# Designing a minibinder for a bacterial Bro-N protein

The target is a bacterial Bro-N domain-containing protein, or possibly one domain of it. The binding site is formed mainly by helices and adjoining loops.

Target sequence: MSDEQVPAIGGKSFEDMKQANEHGAEYWSARDIQPLLGYDQWRRFENAVKKAQTSCEQSGNDCDHHFASAGKPITGGKGAVQVVTDYHLSRFACYLIAQNGDPRKPEIAQAQRYFAIQARRQELSDAHAADVERLELRRQAAEQFKNLSGAARRAGVSNPMFGIFHDAGYKGMYGGLGNEAIKKRKGVPAKDQLMDRMDATELAANQFRMTQTREKLARDGVKTEQRAIQTHENVGKEVRAAIQRIGGTPPENIPPAEPIKAVEKRLKRAKPKLVLDGPDAQGLLGAAGEPEAHTPEALPEV

The starting minibinder has 74 residues and three helices: MRRLIRRLERLLRRFFRRRRRRDYARPAAARAFRAVRRLQRRRSNGRITEEDERRLRWFLAFAEIAADQLERDR

Co-folded model of the target and the binder:
């Protein structure tokens, strides 16, 4: 009997049956999976494989690399070698086969539970990675804003005009809308910083705009305030035109994301308890366990 | 879209695989190229969402700008 979450038979788990082809891609032989899932007859298992393959095709997925036909050499009753039908299955294919199986079979029920847990772990891992990416991009945008302000000063932008300089980038990229107009269009509260309400993609786009502007100010030797402002607006327009040329959603039509502080709070709560499982770790993290090393910096609105 | 991706693949082969490391020192271009590759993999695996389609189009736009600049700087 299996003694844990992973499906197993004869002391060999589903994960132990994993093989790799000549390109390093992982696969399972359907002939190996058949008894793991409690099928006595190949024909019944092959029907389950084909049903899962049909389900994959019906959902619009590219299924060729998930269900690869293969031959498996076997030795016949008189020592002759013959090739029987087999399939090289991806992990996803194995999941689909289990999902389309009869849950009253103990082996299928175990496999369904195992793959549901694996899918949930992957979802949580993906969500965590997305939160980390957005927070990192938010911090990088703050750094690029600071660096661009320095480049603007070297290019001749005076202190009273920094707001206009930065707003020119938004006007170029957002179809004439400056910071406050973008907030109004998107329903972002006036008290919020606009970049705190950008998703990862919008943050990356604005970071790209700022980086490109900094490089162009230097490359073109810009030394006057008017040329610097014009350069920023032109870079914004170039980014906008490229997005429109390939049919992307205009930046002003992207819905606002949740506030970045919610992401930061979520990441703090997700700090691994596994770091704290050791008896000594609990004592080490008592009074000092609170300092997470990073906090988003307050950023000027443009 | 496929035409832009083929252009980017040729550009990568020409400028980056030919070990022109200084041309590859533009982090924004490298980010855009990696994002396009990652999202194309998700598309081929059937895992692409509507938001991923929007991201792919935007990163293709950034990569096109970067590619144009690399070609001008030759």
């Amino acid at each position: 009997m299996s003694d844990e979450q992973v499906p197993a038979i004869g002391g060999k788990s589903f994960e132990d049956m994993k093989q790799a082809n000549e390109h390093g891609a992982e696969y399972w032989s359907a002939r190996d999976i058949q008894p793991l899932l409690g099928y006595d007859q190949w024909r019944r298992f092959e029907n389950a494989v084909k049903k899962a393959q049909t389900s994959c095709e019906q959902s619009g997925n590219d299924c060729d690399h998930h269900f690869a036909s293969a031959g498996k050499p076997i030795t016949g009753g008189k020592g002759a070698v013959q090739v029987v039908t087999d399939y090289h299955l991806s992990r996803f294919a194995c999941y689909l086969i289990a999902q389309n199986g009869d849950p009253r079979k103990p082996e299928i029920a175990q496999a369904q539970r195992y793959f549901a847990i694996q899918a949930r772990r992957q979802e949580l891992s993906d969500a965590h990675a997305a939160d980390v990416e957005r927070l990192e991009l938010r911090r990088q945008a703050a750094e690029q804003f600071k660096n661009l302000s320095g480049a603007a000063r070297r290019a001749g932008v005076s202190n009273p005009m920094f707001g206009i300089f930065h707003d020119a980038g938004y006007k170029g990229m957002y179809g004439g809308l400056g910071n406050e107009a973008i907030k109004k269009r998107k329903g972002v509260p006036a008290k919020d910083q606009l970049m705190d309400r950008m998703d990862a993609t919008e943050l990356a786009a604005n970071q790209f705009r700022m980086t490109q502007t900094r490089e162009k100010l230097a490359r073109d030797g810009v030394k006057t305030e008017q040329r610097a402002i014009q350069t920023h607006e032109n870079v914004g327009k170039e980014v906008r035109a490229a997005i429109q040329r390939i049919g992307g959603t205009p930046p002003e039509n992207i819905p606002p994301a949740e506030p970045i502080k919610a992401v930061e709070k979520r990441l703090k709560r997700a700090k691994p308890k596994l770091v704290l499982d050791g008896p000594d770790a609990q004592g080490l993290l008592g009074a000092a366990g609170e300092p997470e090393a990073h906090t988003p910096e307050a950023l000027p609105e443009v | 879209m496929r035409r832009l991706i083929r252009r980017l693949e040729r550009l990568l082969r020409r400028f980056f695989r030919r070990r022109r490391r200084r041309d590859y020192a533009r982090p924004a271009a490298a980010r855009a190229f990696r994002a396009v590759r990652r999202l194309q993999r998700r598309r081929s695996n059937g895992r692409i969402t509507e938001e991923d389609e929007r991201r792919l189009r935007w990163f293709l736009a950034f990569a096109e700008i970067a590619a144009d600049q690399l070609e001008r700087d030759r």

All structures and binding effects here come from computation rather than experiment. Each design is built on, and compared with, the best so far, called the incumbent. Residues belong to the binder unless labelled as the target's.

## Design 1

Q: In helix 3, R57 touches target I246 and G248, while W58 lies among target T201, A205, I243, P251 and I254. Is R57K+W58Y expected to enhance or reduce affinity?

A: Expected to enhance it greatly, making this the incumbent. The pose shifts, and K57 hydrogen-bonds to the backbone of target G247. Y58 keeps most of tryptophan's contacts, including a hydrogen bond to the target T249 backbone. The smaller ring may fit better, though neither mutation is tested alone.

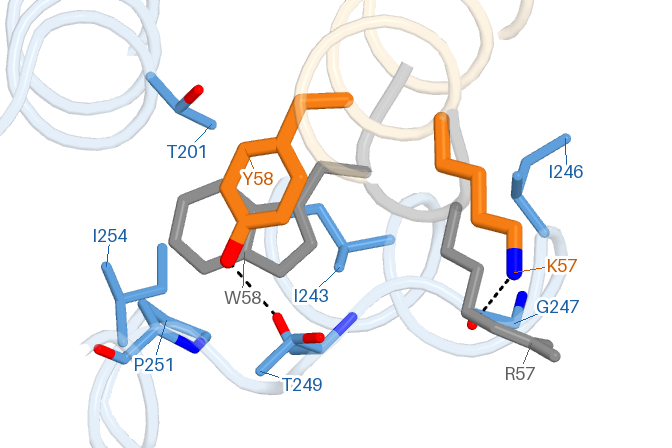
R57K and W58Y near target T201, I243, I246 and T249, with old side chains gray, new ones orange and target residues blue. Only one of the repeated predictions is pictured each time, with dashes for its possible hydrogen bonds; some don't hold up in repeat predictions, and the text doesn't count them.

## Design 2

Q: In helix 3, F62 rests against target A204, A205 and F208, and E64 forms a salt bridge with target R245. Is F62A+E64R predicted to be deleterious to binding?

A: Yes, severely, and no reliable pose emerges. Alanine probably leaves a hydrophobic patch unfilled, while arginine would replace an attraction with a repulsion.

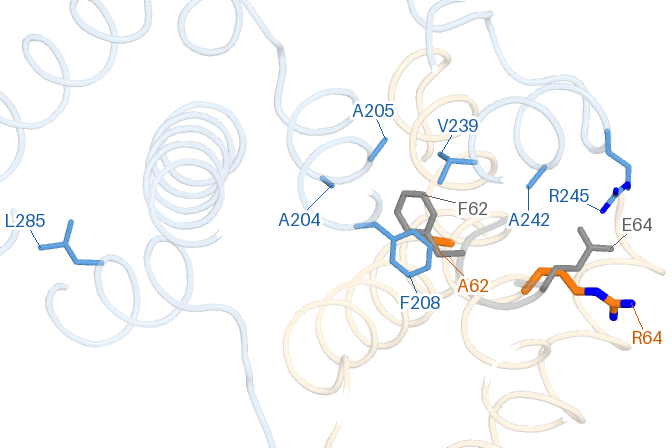
F62A and E64R with target A204, A205, F208 and R245.

## Design 3

Q: I can only afford variants predicted to bind better. F16 and R31 lack steady contacts, A61 touches target A242 and I243, and F62 covers its hydrophobic patch. Does F16G+R31Q+A61H+F62L qualify?

A: It doesn't; predicted binding plunges and placement becomes uncertain. Histidine may crowd alanine's space, glycine may destabilize helix 1, and leucine offers less surface than phenylalanine.

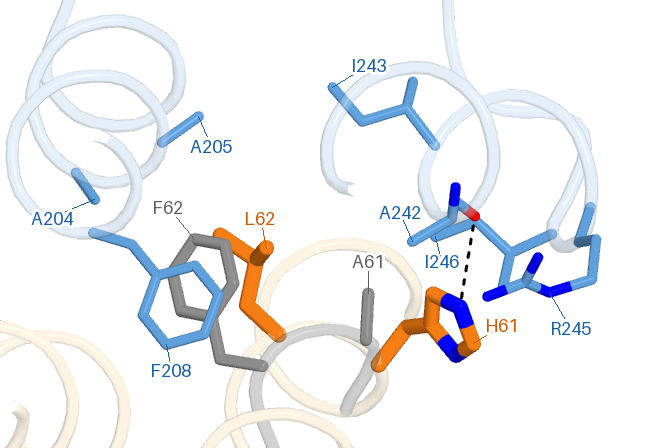
A61H and F62L with target A204, F208, A242 and I243.

## Design 4

Q: In helix 2, A28 grazes target F208, A35 has no steady partner and R42 brushes target D126. Helix 3's R55 pairs with target E133. Should A28Q+A35I+R42K+R55L raise or lower modelled affinity?

A: Raise it, and all four mutations carry forward. Q28 reaches target F208 and T211, I35 meets target G283 and L284, and L55 contacts target T201; K42 changes little. The added packing plausibly outweighs the lost salt bridge.

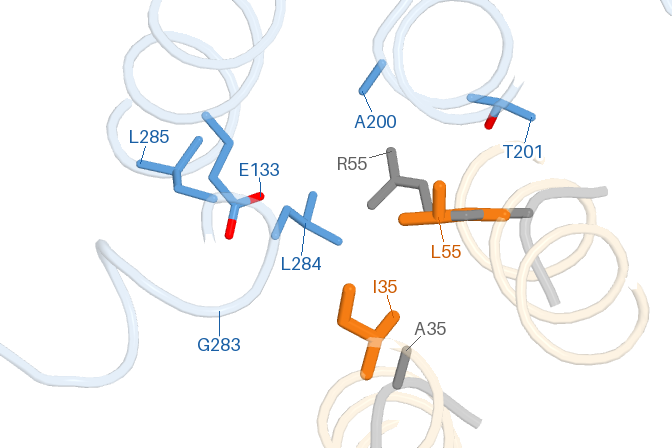
A35I and R55L with target E133, T201, G283 and L284.

## Design 5

Q: I35 touches target G283 and L284, and R37 has no steady partner. K57 lies along target I246 to G248, and A61 against target A242 and I243. Is I35M+R37W+K57E+A61V predicted to harm binding?

A: No, it is about neutral, so the incumbent stays. In a shifted pose, M35 meets target E133, W37 finds target P296 and V61 adds target I246, but E57 loses lysine's hydrogen bond. Gains and losses may cancel.

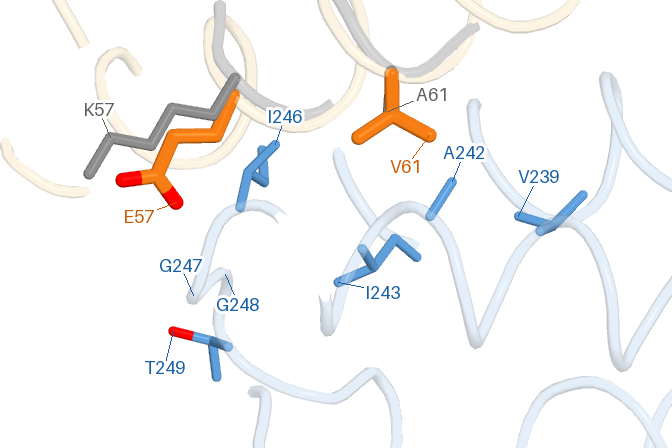
K57E and A61V with target A242, I243, I246 and G247.

## Design 6

Q: Helix 2's Q40 has no steady contact; helix 3's R54 pairs with target D199 and touches target T249. Does Q40R+R54Q earn a place in my budget?

A: It does; predicted binding rises, giving a new incumbent. Q54 hydrogen-bonds to both backbone and side chain of target T249, where a neutral amide may fit well. R40 finds no partner, but the pose shifts and R31 gains salt bridges to target E133 and E136, which may also help.

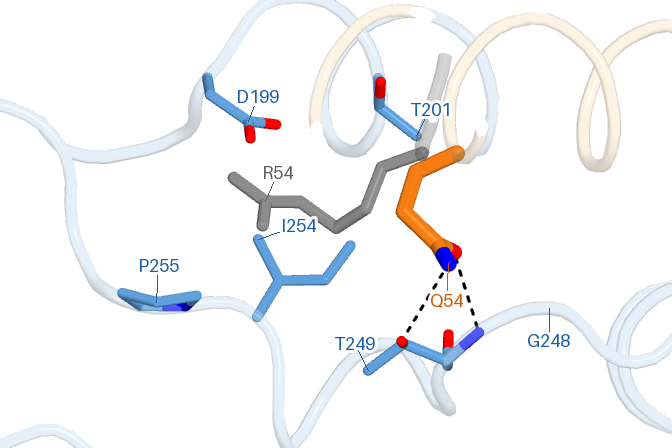
R54Q with target D199, G248 and T249.

## Design 7

Q: Loop residue R47 touches target Q122 and pairs with target D126; F62 contacts target A204, A205 and F208. Is R47Q+F62L expected to enhance or reduce affinity?

A: Expected to reduce it. The pose shifts and Q47 loses both contacts, while L62 keeps phenylalanine's partners. The lost charge pair, the smaller side chain or both could be responsible. Since L62 docks here, it probably does not explain design 3 alone.

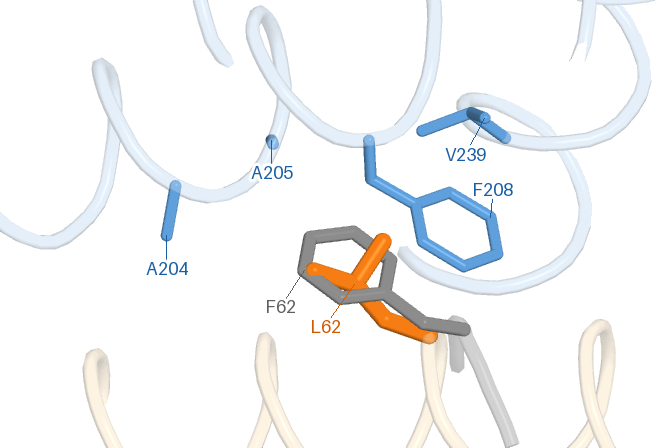
F62L with target A204, A205, F208 and V239.

## Design 8

Q: Loop residue R19 has no steady partner, while E51 and R72 only skim target T201 and E238, respectively. Y58 nestles among target T201, A205, I243 and I254. Is R19K+E51D+Y58K+R72G deleterious in the prediction?

A: Yes, strongly, leaving no dependable pose. Y58K is the main suspect, since it would put a charge in a largely nonpolar pocket, although G72 could also fray helix 3.

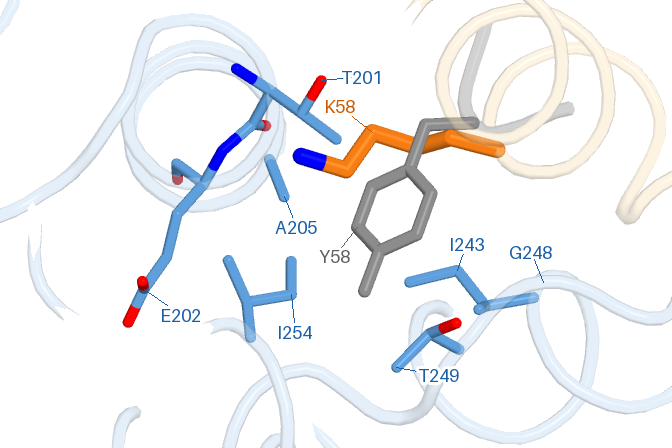
Y58K, overlaid on the earlier pose, with target T201, A205, I243 and I254.

## Design 9

Q: R47 pairs with target D126, F62 covers target A204, A205 and F208, and E64 now just grazes target I246. Does R47H+F62V+E64N qualify as a predicted improvement?

A: It doesn't; computed binding falls steeply and the binder cannot be placed with confidence. Histidine is unlikely to preserve the salt bridge, and valine is both short and less suited to a helix.

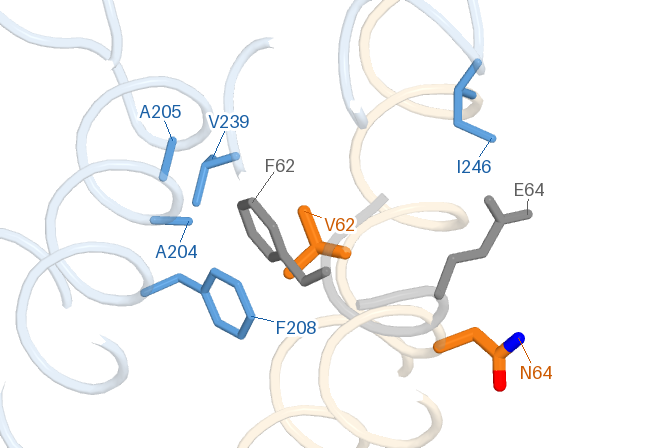
F62V and E64N, overlaid on the earlier pose, with target A204, F208 and I246.

## Design 10

Q: At the end of helix 2, R43 pairs with target D62 and touches target H65, and both R43 and S44 make backbone hydrogen bonds with target H66. A63 has no steady contact. Which way should R43Y+S44E+A63F move predicted affinity?

A: Upward, so it becomes the incumbent. Y43 retains target H65, E44 makes only glancing contacts and F63 has no steady partner. These contacts hardly explain the gain, though Q28's new hydrogen bond to target T211 may contribute.

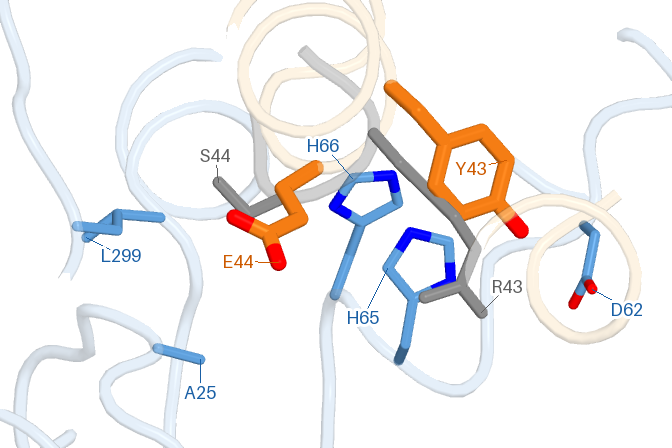
R43Y and S44E with target D62, H65 and H66.

## Design 11

Q: Helix 1's E9 has no steady partner, E51 skims target T201, and helix 3's I65 contacts target F208, E238 and A242. Is E9V+E51D+I65L expected to be deleterious to binding?

A: No, it is roughly neutral and is not kept. V9 and D51 add nothing visible, while L65 trades target F208 for target V239. Either hydrophobic isomer seems to serve.

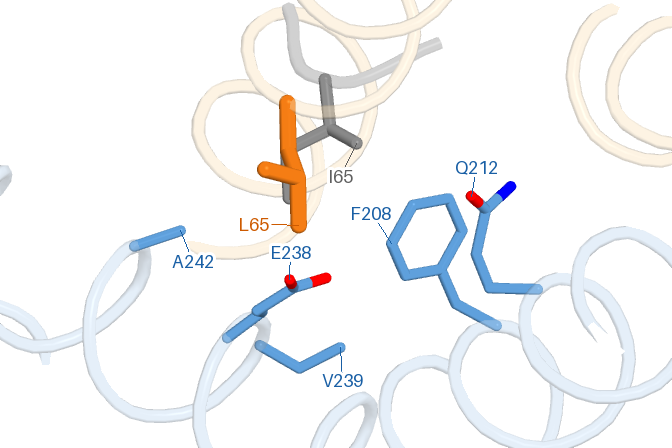
I65L with target F208, E238, V239 and A242.

## Design 12

Q: R40 has no steady contact, Y43 touches target H65, and loop residue G46 brushes target H66. F62 sits against target A204, A205, F208 and V239. Is R40V+Y43M+G46A+F62W worth funding?

A: It isn't; predicted binding drops. A46 gains target F92, but V40 and M43 have no steady partners and W62 retains only target F208. Tryptophan may be too bulky to settle into the patch.

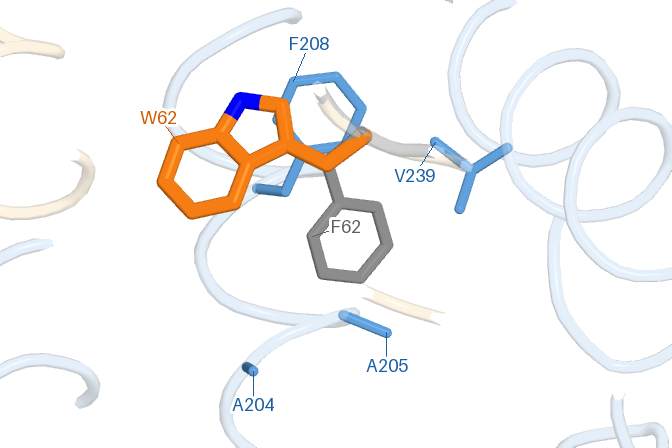
F62W with target A204, A205, F208 and V239.

## Design 13

Q: Q28 hydrogen-bonds to target T211, G46 brushes target H66, L55 touches target A200 and T201, and Y58 fills its pocket and bonds to target T249. Is Q28H+G46S+L55I+Y58I expected to enhance or reduce affinity?

A: Expected to reduce it. H28 keeps its hydrogen bond and S46 gains one to target H66. However, in a shifted pose, I55 loses target T201, and I58 moves toward target F208 and away from target T249 and I254. Hydrophobicity alone seems insufficient at position 58.

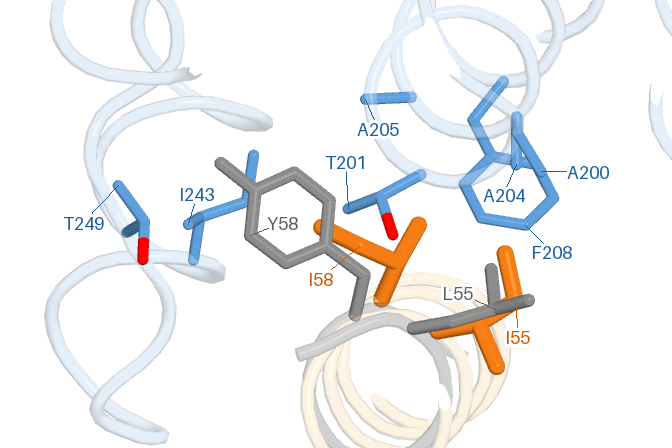
L55I and Y58I with target A200, T201, F208 and T249.

## Design 14

Q: Q54 hydrogen-bonds to target T249, and F62 covers the patch around target F208. Is Q54R+F62E predicted to harm binding?

A: Yes, greatly. The pose shifts and neither new residue holds a steady contact. Burying glutamate against nonpolar side chains is probably costly, and R54 undoes a mutation from design 6.

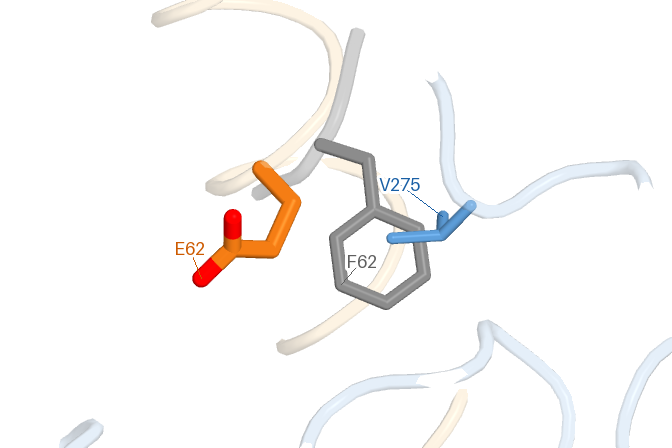
F62E near target V275, with the old binder overlaid on the new pose.

## Design 15

Q: R31 touches target E136 and hydrogen-bonds to target Q140, I35 rests against target E133, and F62 lies against target F208 and its neighbors. Does R31S+I35V+F62E meet my budget rule?

A: It doesn't; predicted binding falls sharply, with no trustworthy pose. F62E, shared with design 14, is the likeliest cause, though the shorter helix 2 side chains may also lose their reach.

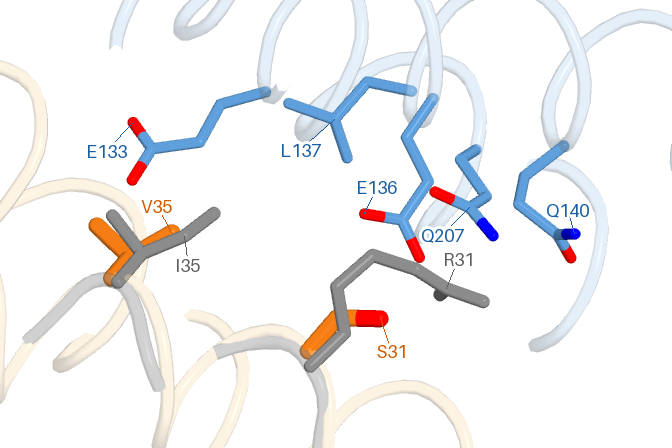
R31S and I35V, overlaid on the earlier pose, with target E133, E136 and Q140.

## What this target wants

The best is design 10, which also carries the mutations of designs 1, 4 and 6. It has a confidently modelled interface and is predicted to bind far better than the start.

Final sequence: MRRLIRRLERLLRRFFRRRRRRDYARPQAARAFRIVRRLRRKYENGRITEEDEQLLKYFLAFFEIAADQLERDR

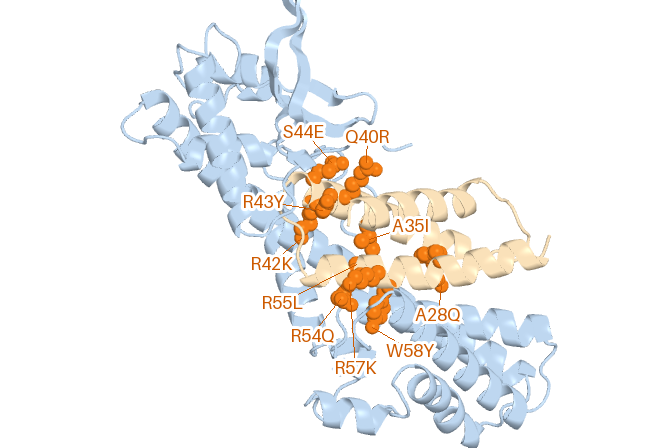
The final complex, with the target pale blue, the binder pale orange and side chains that differ from the start as orange spheres.

The predictions favor a hydrophobic face on helix 3. Its center is F62, against target A204, A205, F208 and V239; every design replacing it fares worse, though always alongside other mutations. Next to it they favor tyrosine at 58, which combines packing with a hydrogen bond to target T249, along with leucine at 55, a small nonpolar residue at 61, and isoleucine or leucine at 65.

Around this core, they favor glutamines at 28 and 54 for target T211 and T249, and arginines at 31, 34, 38 and 47 facing the acidic helix that bears target D126, E133 and E136. Salt bridges are not all essential, since improved designs give them up at 43, 54 and 55. The predictions argue against charge at 58 or 62, a smaller or bulkier residue at 62, and loss of the arginine at 47.